# Editing a nanobody against a Paenibacillus DUF952 protein

The target was a DUF952 domain-containing protein from Paenibacillus.

Target sequence: MTIFHFVGQREWDKARGSKCYEPDSLKSEGFIHCCTRIQISGLARRLCEDQPNILLLEMDEALVKKRVIHEDLYGNNQLFPHIYGELNLDAVIGVYTVESAEGDQVTLTPCIDLL

Starting nanobody, numbered sequentially along the chain: QVQLQESGGGLVQAGGSLRLSCAASRSDFTLLDVNWYRQPPGMQRELVATITDDGIIKYADSVKGRFTISRDRARNTVYLQMNSLKPEDTGVYYCNADLRNTEKNTLVIYWGQGTQVTVSS

The predicted pose of the binder on its target:
């Protein structure tokens, strides 16, 4: 199954210099926030309004080494994938710049240089 | 503006067949990866079948052996042939696709409007 994660370009650049990715949410909440393909457009709309240079990571869930749990911790009536531990970088199969998000339409540019 | 057009839904008795179609409405957009989802009454959308641009096909366990996904590149269309339909297959079926814009190096993730499939016993 494919799962996704939004990250700022600066944060991703730092992670690529390391063996794994450890966002602040691991410390503060105990997991990495991810989403399913269905959930991309809603999250992209919120994030693109407030932040420039947002990237979308595409991951193969079967390649993620830490435990992935699809759960609803915050009462949203939908399950979100959460990675309970650092992300191994070889689970990332695509990196995209989020160009725009309007309604259910999301426009992406593949970023081979950032994979 | 580009749209995905789904067709082929309807009412059918258990054991029957339907063929769904998903087509891009504009010739300057090319279907790449295509996913069929379904939303049963009162439930979340669930993945049913995938066909990638390079021809990898995957099915949900619940539909393996009954459903077949295929692509007609000349018509820029993906089909879902649904055989041996069960009441549990009832729901709104959505096509979701990556569309390549031939003028730009961009992908658009787009959702169809949905087509109702109802399987009666």
């Amino acid at each position: 199954m494919t799962i996704f994660h939004f990250v700022g370009q600066r944060e991703w650049d730092k992670a690529r210099g390391s063996k794994c990715y450890e966002p602040d949410s691991l410390k503060s909440e105990g997991f990495i926030h991810c989403c399913t393909r269905i959930q991309i457009s809603g999250l992209a709309r919120r994030l693109c309004e407030d932040q420039p240079n947002i990237l979308l990571l595409e991951m193969d869930e079967a390649l993620v080494k830490k435990r992935v749990i699809h759960e609803d911790l915050y009462g949203n009536n939908q399950l979100f994938p959460h990675i309970y531990g650092e992300l191994n970088l070889d689970a990332v199969i695509g990196v995209y710049t989020v160009e725009s998000a309007e309604g259910d339409q999301v426009t992406l540019t593949p970023c081979i240089d950032l994979l | 503006q580009v749209q995905l057009q789904e067709s082929g839904g309807g009412l059918v008795q258990a054991g029957g067949s339907l063929r769904l179609s998903c087509a891009a409405s504009r010739s300057d957009f090319t279907l790449l990866d295509v996913n069929w989802y379904r939303q049963p009454p009162g439930m979340q959308r669930e993945l049913v079948a995938t066909i990638t641009d390079d021809g990898i096909i995957k099915y949900a366990d619940s539909v393996k052996g009954r459903f077949t996904i295929s692509r007609d590149r000349a018509r820029n269309t993906v089909y879902l042939q649904m055989n041996s339909l069960k009441p549990e297959d009832t729901g709104v079926y959505y096509c979701n696709a990556d569309l390549r814009n031939t003028e730009k190096n961009t992908l658009v993730i787009y959702w169809g409007q949905g087509t109702q499939v109802t399987v009666s016993s």

All structures and binding effects here were computed, not measured.

Candidate 1 made A97L+N105D+V108I in the binder's CDR3. Ala97 had grazed target Arg37, Asn105 had brushed target Thr109 and Pro110, and Val108 had packed against target Gln105 and Thr107. With these edits in place, predicted binding fell. No reliable bound arrangement emerged, leaving the cause unclear, and the starting design was kept.

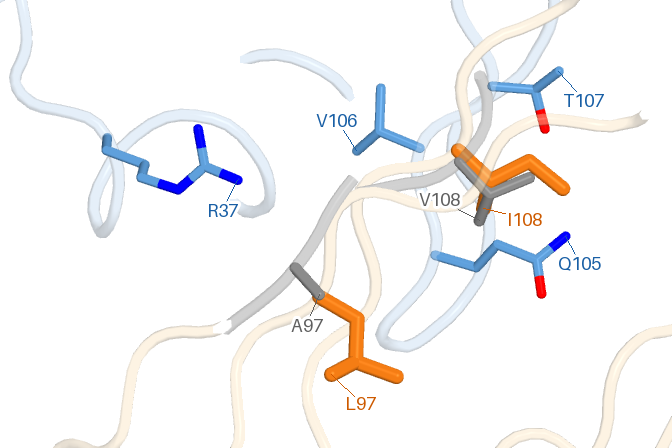
V108I and A97L near target Arg37, Gln105 and Thr107, with old side chains gray, new ones orange and target residues blue. Only one of the repeated predictions is pictured each time, with dashes for its possible hydrogen bonds; the discussion ignores those that don't recur across predictions.

Candidate 2 made N96D+A97E in CDR3, where Asn96 had hydrogen-bonded to and rested against the target's helical Arg37. The predicted effect on binding was strongly detrimental, and both edits were dropped. The complex could not be modelled with confidence. Acids might seem natural partners for arginine, but placing two beside the binder's Asp98 may have crowded negative charge.

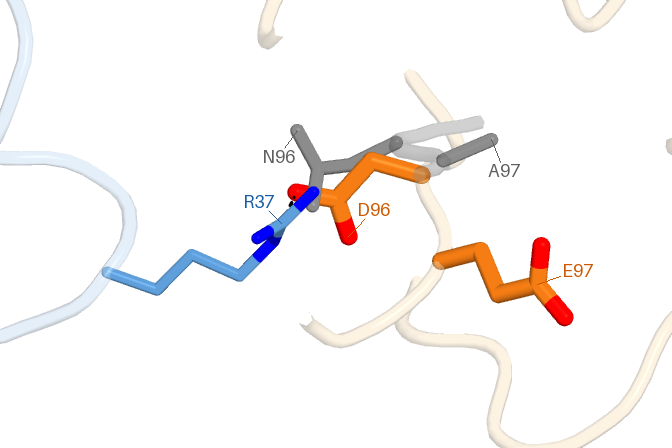
N96D and A97E beside target Arg37.

Candidate 3 made Y110N in CDR3, where the tyrosine had lain against Gln105 on a target strand. When this edit was put into the binder, predicted affinity rose, giving a new best design so far. Asn110 kept the packing and added a hydrogen bond to Gln105. Its small amide, able to donate and accept hydrogen bonds, probably suited the glutamine better than a bulky ring.

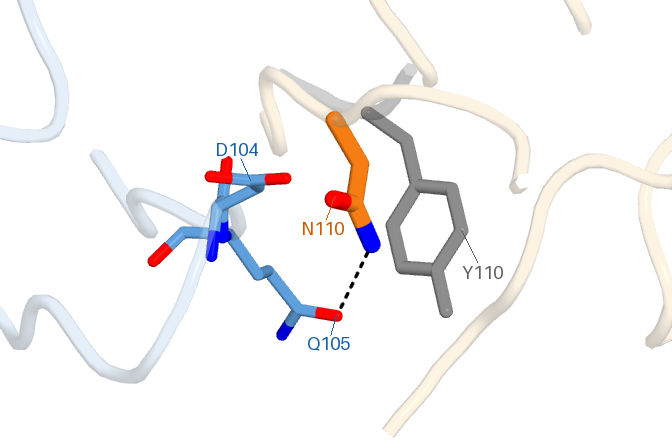
Y110N beside target Asp104 and Gln105.

Candidate 4 made K58N+N110Y. Lys58 in CDR2 had no lasting target contact, while Asn110 had bonded to target Gln105. With both present, the binder's modelled hold loosened sharply, and neither was kept. Asn58 stayed clear of the target, and Tyr110 packed without the hydrogen bond, making position 110 the likelier cause.

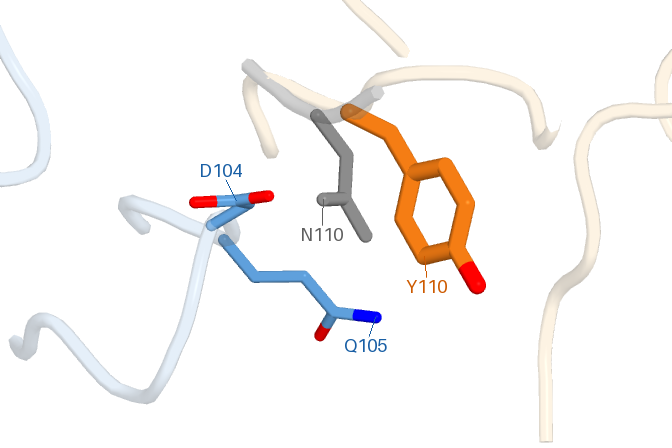
N110Y next to target Asp104 and Gln105.

Candidate 5 made N96F+D98T in CDR3. Asn96 had hydrogen-bonded to target Arg37, and Asp98 had formed a salt bridge with it. Relative to the best design so far, the pair strengthened the predicted association and was carried forward. Phe96 packed against target Arg37 and Ile38, Thr98 only grazed Arg37, and binder Leu107 lost packing against target Leu108. A ring covering the arginine and its hydrophobic neighbor plausibly outweighed the lost polar bonds, though the edits' shares could not be separated.

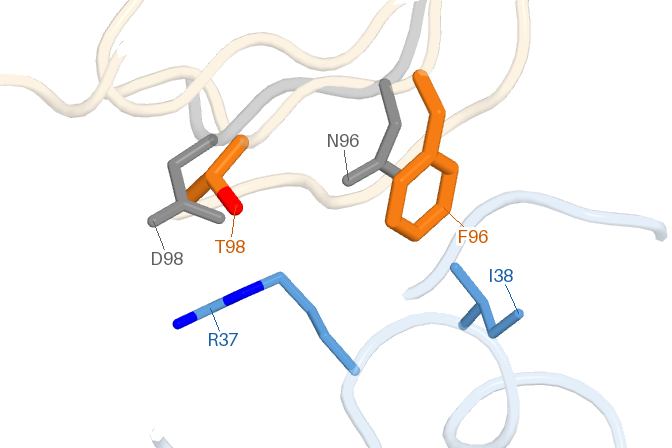
N96F and D98T at target Arg37 and Ile38.

Candidate 6 made N105W+N110K. Asn105 had lightly touched target Thr109 and Pro110, and Asn110 had bonded to target Gln105. With these edits in place, computed binding fell, so they were discarded. Trp105 merely brushed Pro110, gaining little from its large ring, while Lys110 retained both packing and a hydrogen bond with Gln105. The contacts did not explain the loss.

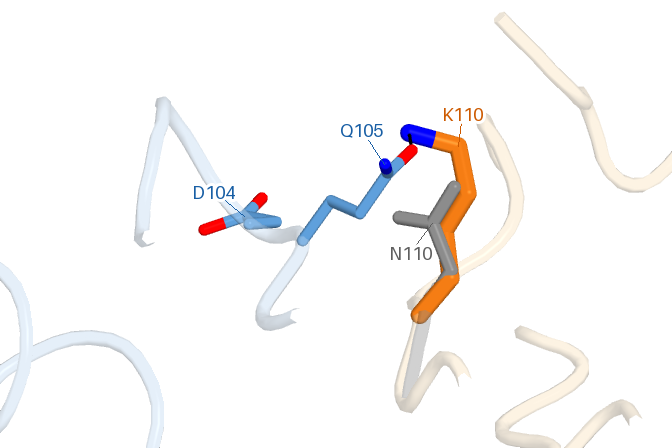
N110K near target Asp104 and Gln105.

Candidate 7 made T106Q+V108I in CDR3. Thr106 had skimmed the target strand from Thr107 to Pro110, and Val108 had packed against target Gln105 and Thr107. The predicted effect on binding was roughly neutral, and the best design so far stood. The longer Gln106 settled against Thr107, while Ile108 kept valine's partners, suggesting room for these slightly larger side chains.

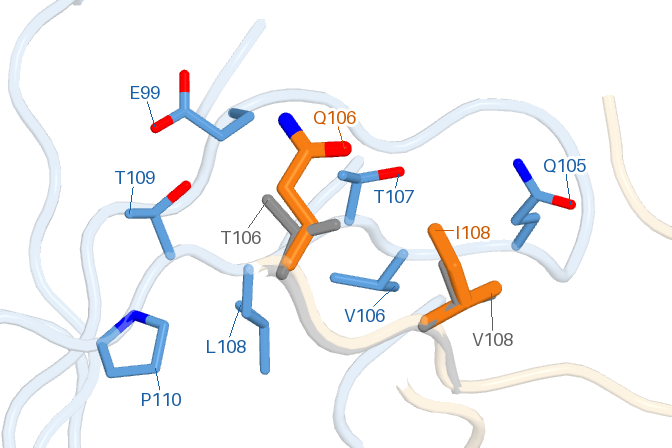
V108I and T106Q along the target strand from Gln105 to Pro110.

Candidate 8 made D33Y+F96N. Asp33 in CDR1 had just reached target Arg37, and Phe96 had covered target Arg37 and Ile38. When both edits went into the binder, predicted affinity fell steeply, and they were rejected. Tyr33 packed against Arg37, but Asn96 touched only Ile38, and binder Gln1 lost its hydrogen bond to target Gln105. Removing either the ring at 96 or the negative charge near Arg37 could have been responsible.

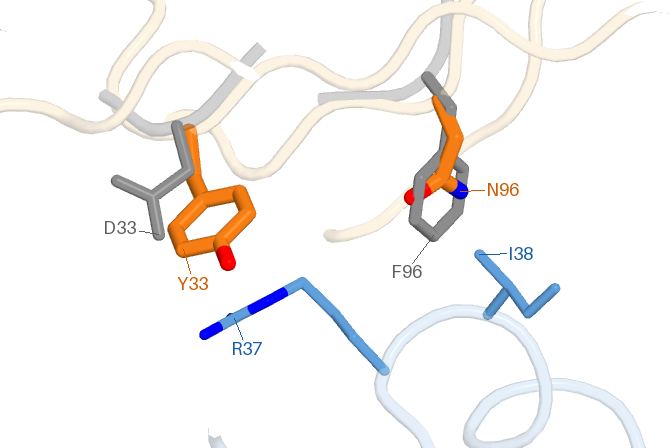
F96N and D33Y around target Arg37 and Ile38.

Candidate 9 made N110Y alone, replacing the amide that had bonded to target Gln105. With tyrosine present, the binder's modelled hold loosened greatly, so Asn110 stayed. Tyr110 again packed without a hydrogen bond. This isolated the cost of tyrosine and suggested that it could account for the result of candidate 4.

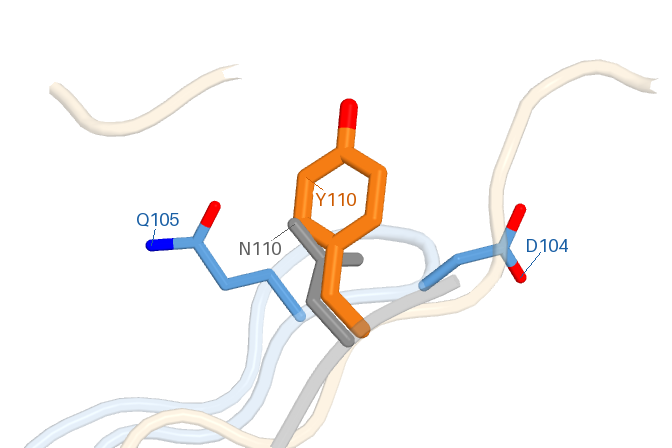
N110Y at target Asp104 and Gln105.

Candidate 10 made N105H+L107F. Asn105 had grazed target Thr109 and Pro110. Leu107 had packed against target Tyr96 and shared a backbone hydrogen bond with target Leu108. Relative to the best design so far, the pair weakened the predicted association and was set aside. Phe107 kept those contacts and reached target Pro110, which His105 only brushed, but binder Gln1 lost its bond to target Gln105. The larger ring may have shifted the binder slightly.

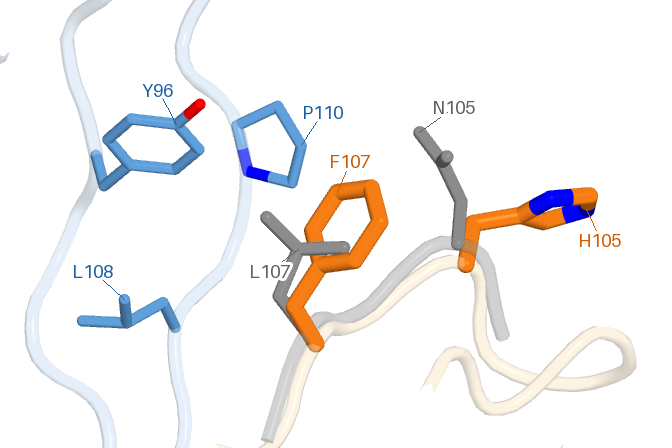
L107F and N105H near target Tyr96, Leu108 and Pro110.

Candidate 11 made L107Y+N110H, changing the residues that had rested against target Tyr96 and Gln105, respectively. With these edits in place, predicted binding fell, and neither was adopted. Tyr107 kept its backbone bond but traded Tyr96 for target Pro110. His110 packed against target Asp104 and Gln105, bonding to the former's backbone and to the latter. Binder Trp111 also gained a backbone bond to Asp104, while binder Gln1 lost its bond to Gln105. The new bonds apparently did not compensate for the other changes.

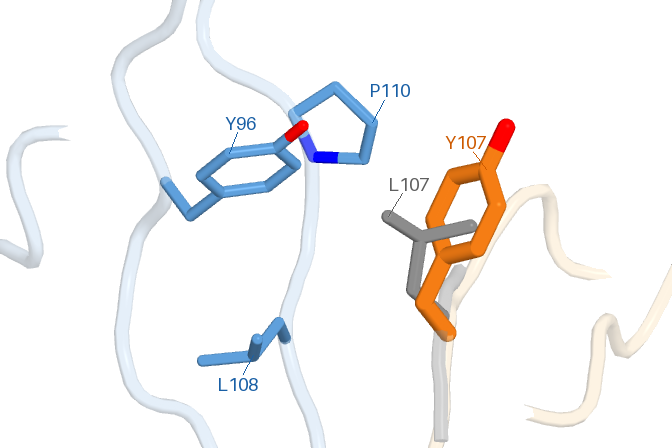
L107Y among target Tyr96, Leu108 and Pro110.

Candidate 12 made L107F+I109T. The backbones of Leu107 and Ile109 had paired with target Leu108 and Val106, like neighboring strands in a sheet. The computed effect on binding was severely detrimental, and the edits were dropped. No dependable complex emerged. Since Phe107 had allowed one in candidate 10, polar Thr109 was suspect, perhaps because it removed hydrophobic support for the pairing.

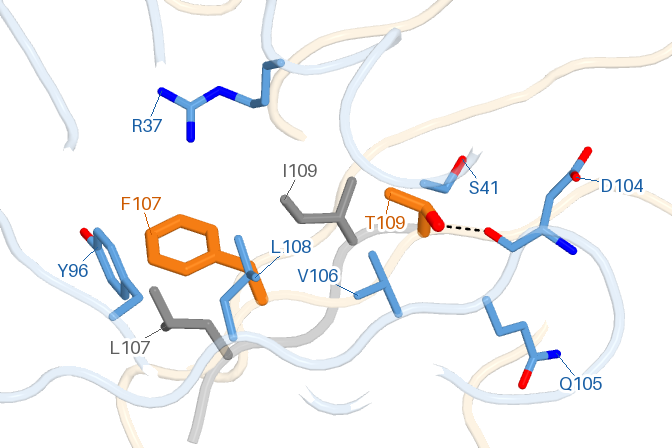
L107F and I109T near target Tyr96, Val106 and Leu108.

Candidate 13 made D33V+L107G. Asp33 had lightly contacted target Arg37, and Leu107 had engaged target Tyr96 and Leu108. When these edits were introduced, predicted affinity dropped sharply, and both were discarded. The binder's placement became uncertain. Glycine may have removed packing and made the strand too flexible, while valine took away a charge that complemented Arg37.

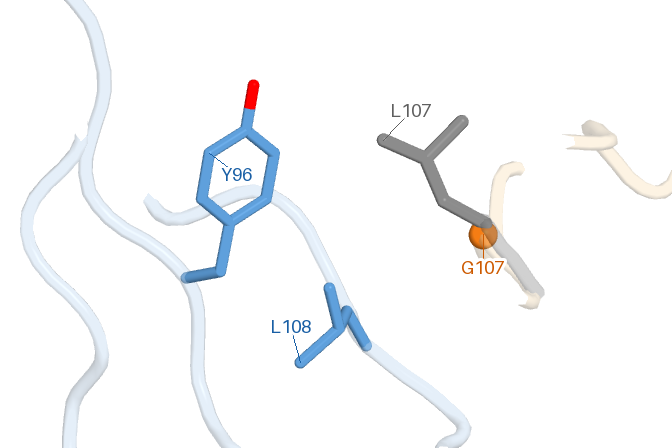
L107G beside target Tyr96 and Leu108.

Candidate 14 made T30I+K58N+T106Q. Thr30 in CDR1 and Lys58 in CDR2 had no persistent target contacts, and Thr106 had skimmed the target strand. With all three present, the binder's modelled hold tightened, and this became the best design so far. Ile30 and Asn58 made no stable contact, while Gln106 packed against target Thr107. That same packing had come with no gain in candidate 7, so it did not clearly explain the improvement.

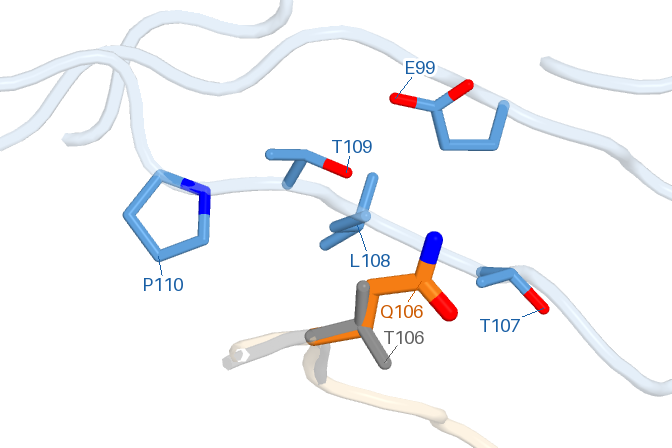
T106Q near target Glu99 and Thr107 through Pro110.

Candidate 15 made D28F+V108I. Asp28 in CDR1 had no steady partner on the target, and Val108 had packed against target Gln105 and Thr107. Relative to the best design so far, the pair strengthened the predicted association and was retained. Phe28 did not settle on the target, Ile108 packed only against Gln105, and the backbone of binder Val2 gained a hydrogen bond to Gln105. A subtle repositioning may have helped, but neither edit could be credited alone.

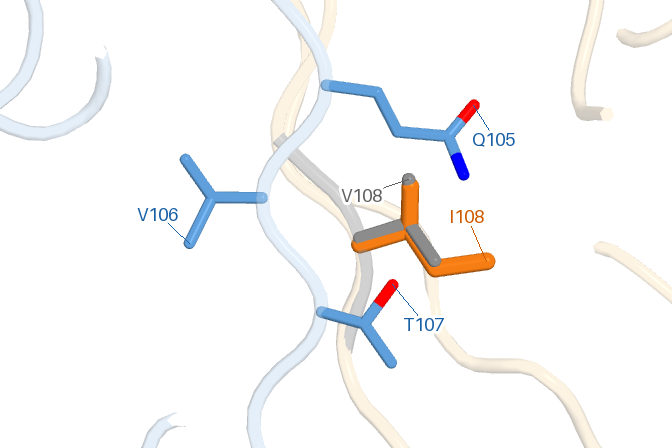
V108I beside target Gln105, Val106 and Thr107.

Candidate 16 made L107Y alone, where leucine had packed against target Tyr96 and bonded through its backbone to target Leu108. With this edit in place, predicted binding fell, so Leu107 remained. Tyr107 preserved both contacts and added target Pro110. Binder Asn105 also gained packing against Pro110, and binder Ile108 against target Thr107. These additions did not explain the loss, although, as in candidates 10 and 11, a ring may have fitted less comfortably than leucine.

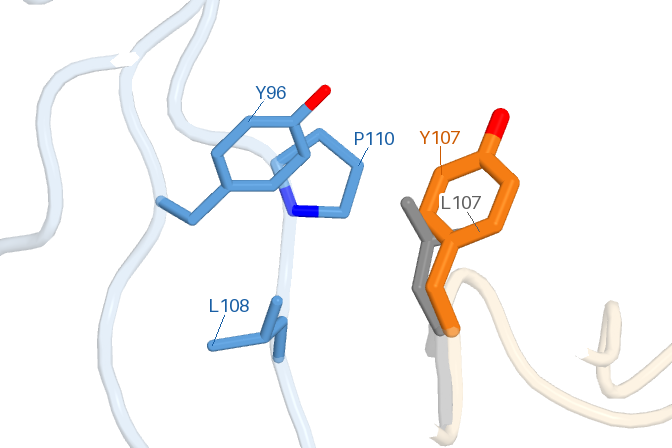
L107Y next to target Tyr96, Leu108 and Pro110.

The best design overall was candidate 15, carrying D28F+T30I+K58N+N96F+D98T+T106Q+V108I+Y110N. It was predicted to bind far better than the starting nanobody, with a confidently modelled interface.

Final sequence: QVQLQESGGGLVQAGGSLRLSCAASRSFFILLDVNWYRQPPGMQRELVATITDDGIINYADSVKGRFTISRDRARNTVYLQMNSLKPEDTGVYYCFATLRNTEKNQLIINWGQGTQVTVSS

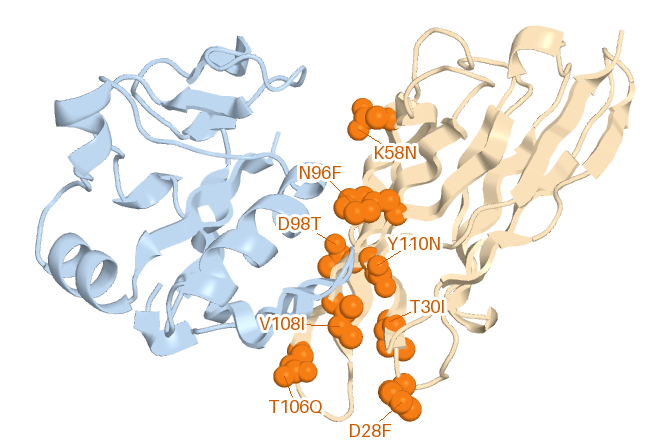
The final complex, with the target pale blue, the binder pale orange and side chains that differ from the start as orange spheres.

The predictions favored a binder that engaged two parts of this target. Along the target strand from Gln105 to Pro110, binder Leu107 and Ile109 supplied backbone pairing, with leucine also resting against target Tyr96 and binder Gln106 against target Thr107. Target Gln105 was best met by a small amide at binder position 110, alongside an aliphatic residue at 108 and the backbone of Val2. At the target helix, the favored design laid aromatic Phe96 across Arg37 and Ile38, with framework Tyr37 and Trp111 also covering Ile38 and binder Asp33 forming a salt bridge to Arg37.

The clearest binder choices to avoid, by these predictions, were tyrosine at 110 or 107, each unfavorable on its own. Evidence from combined edits also argued against phenylalanine or glycine at 107, threonine at 109, paired acids at 96 and 97, and replacing Asp33 or Asn105. Extra contacts alone did not guarantee stronger predicted binding.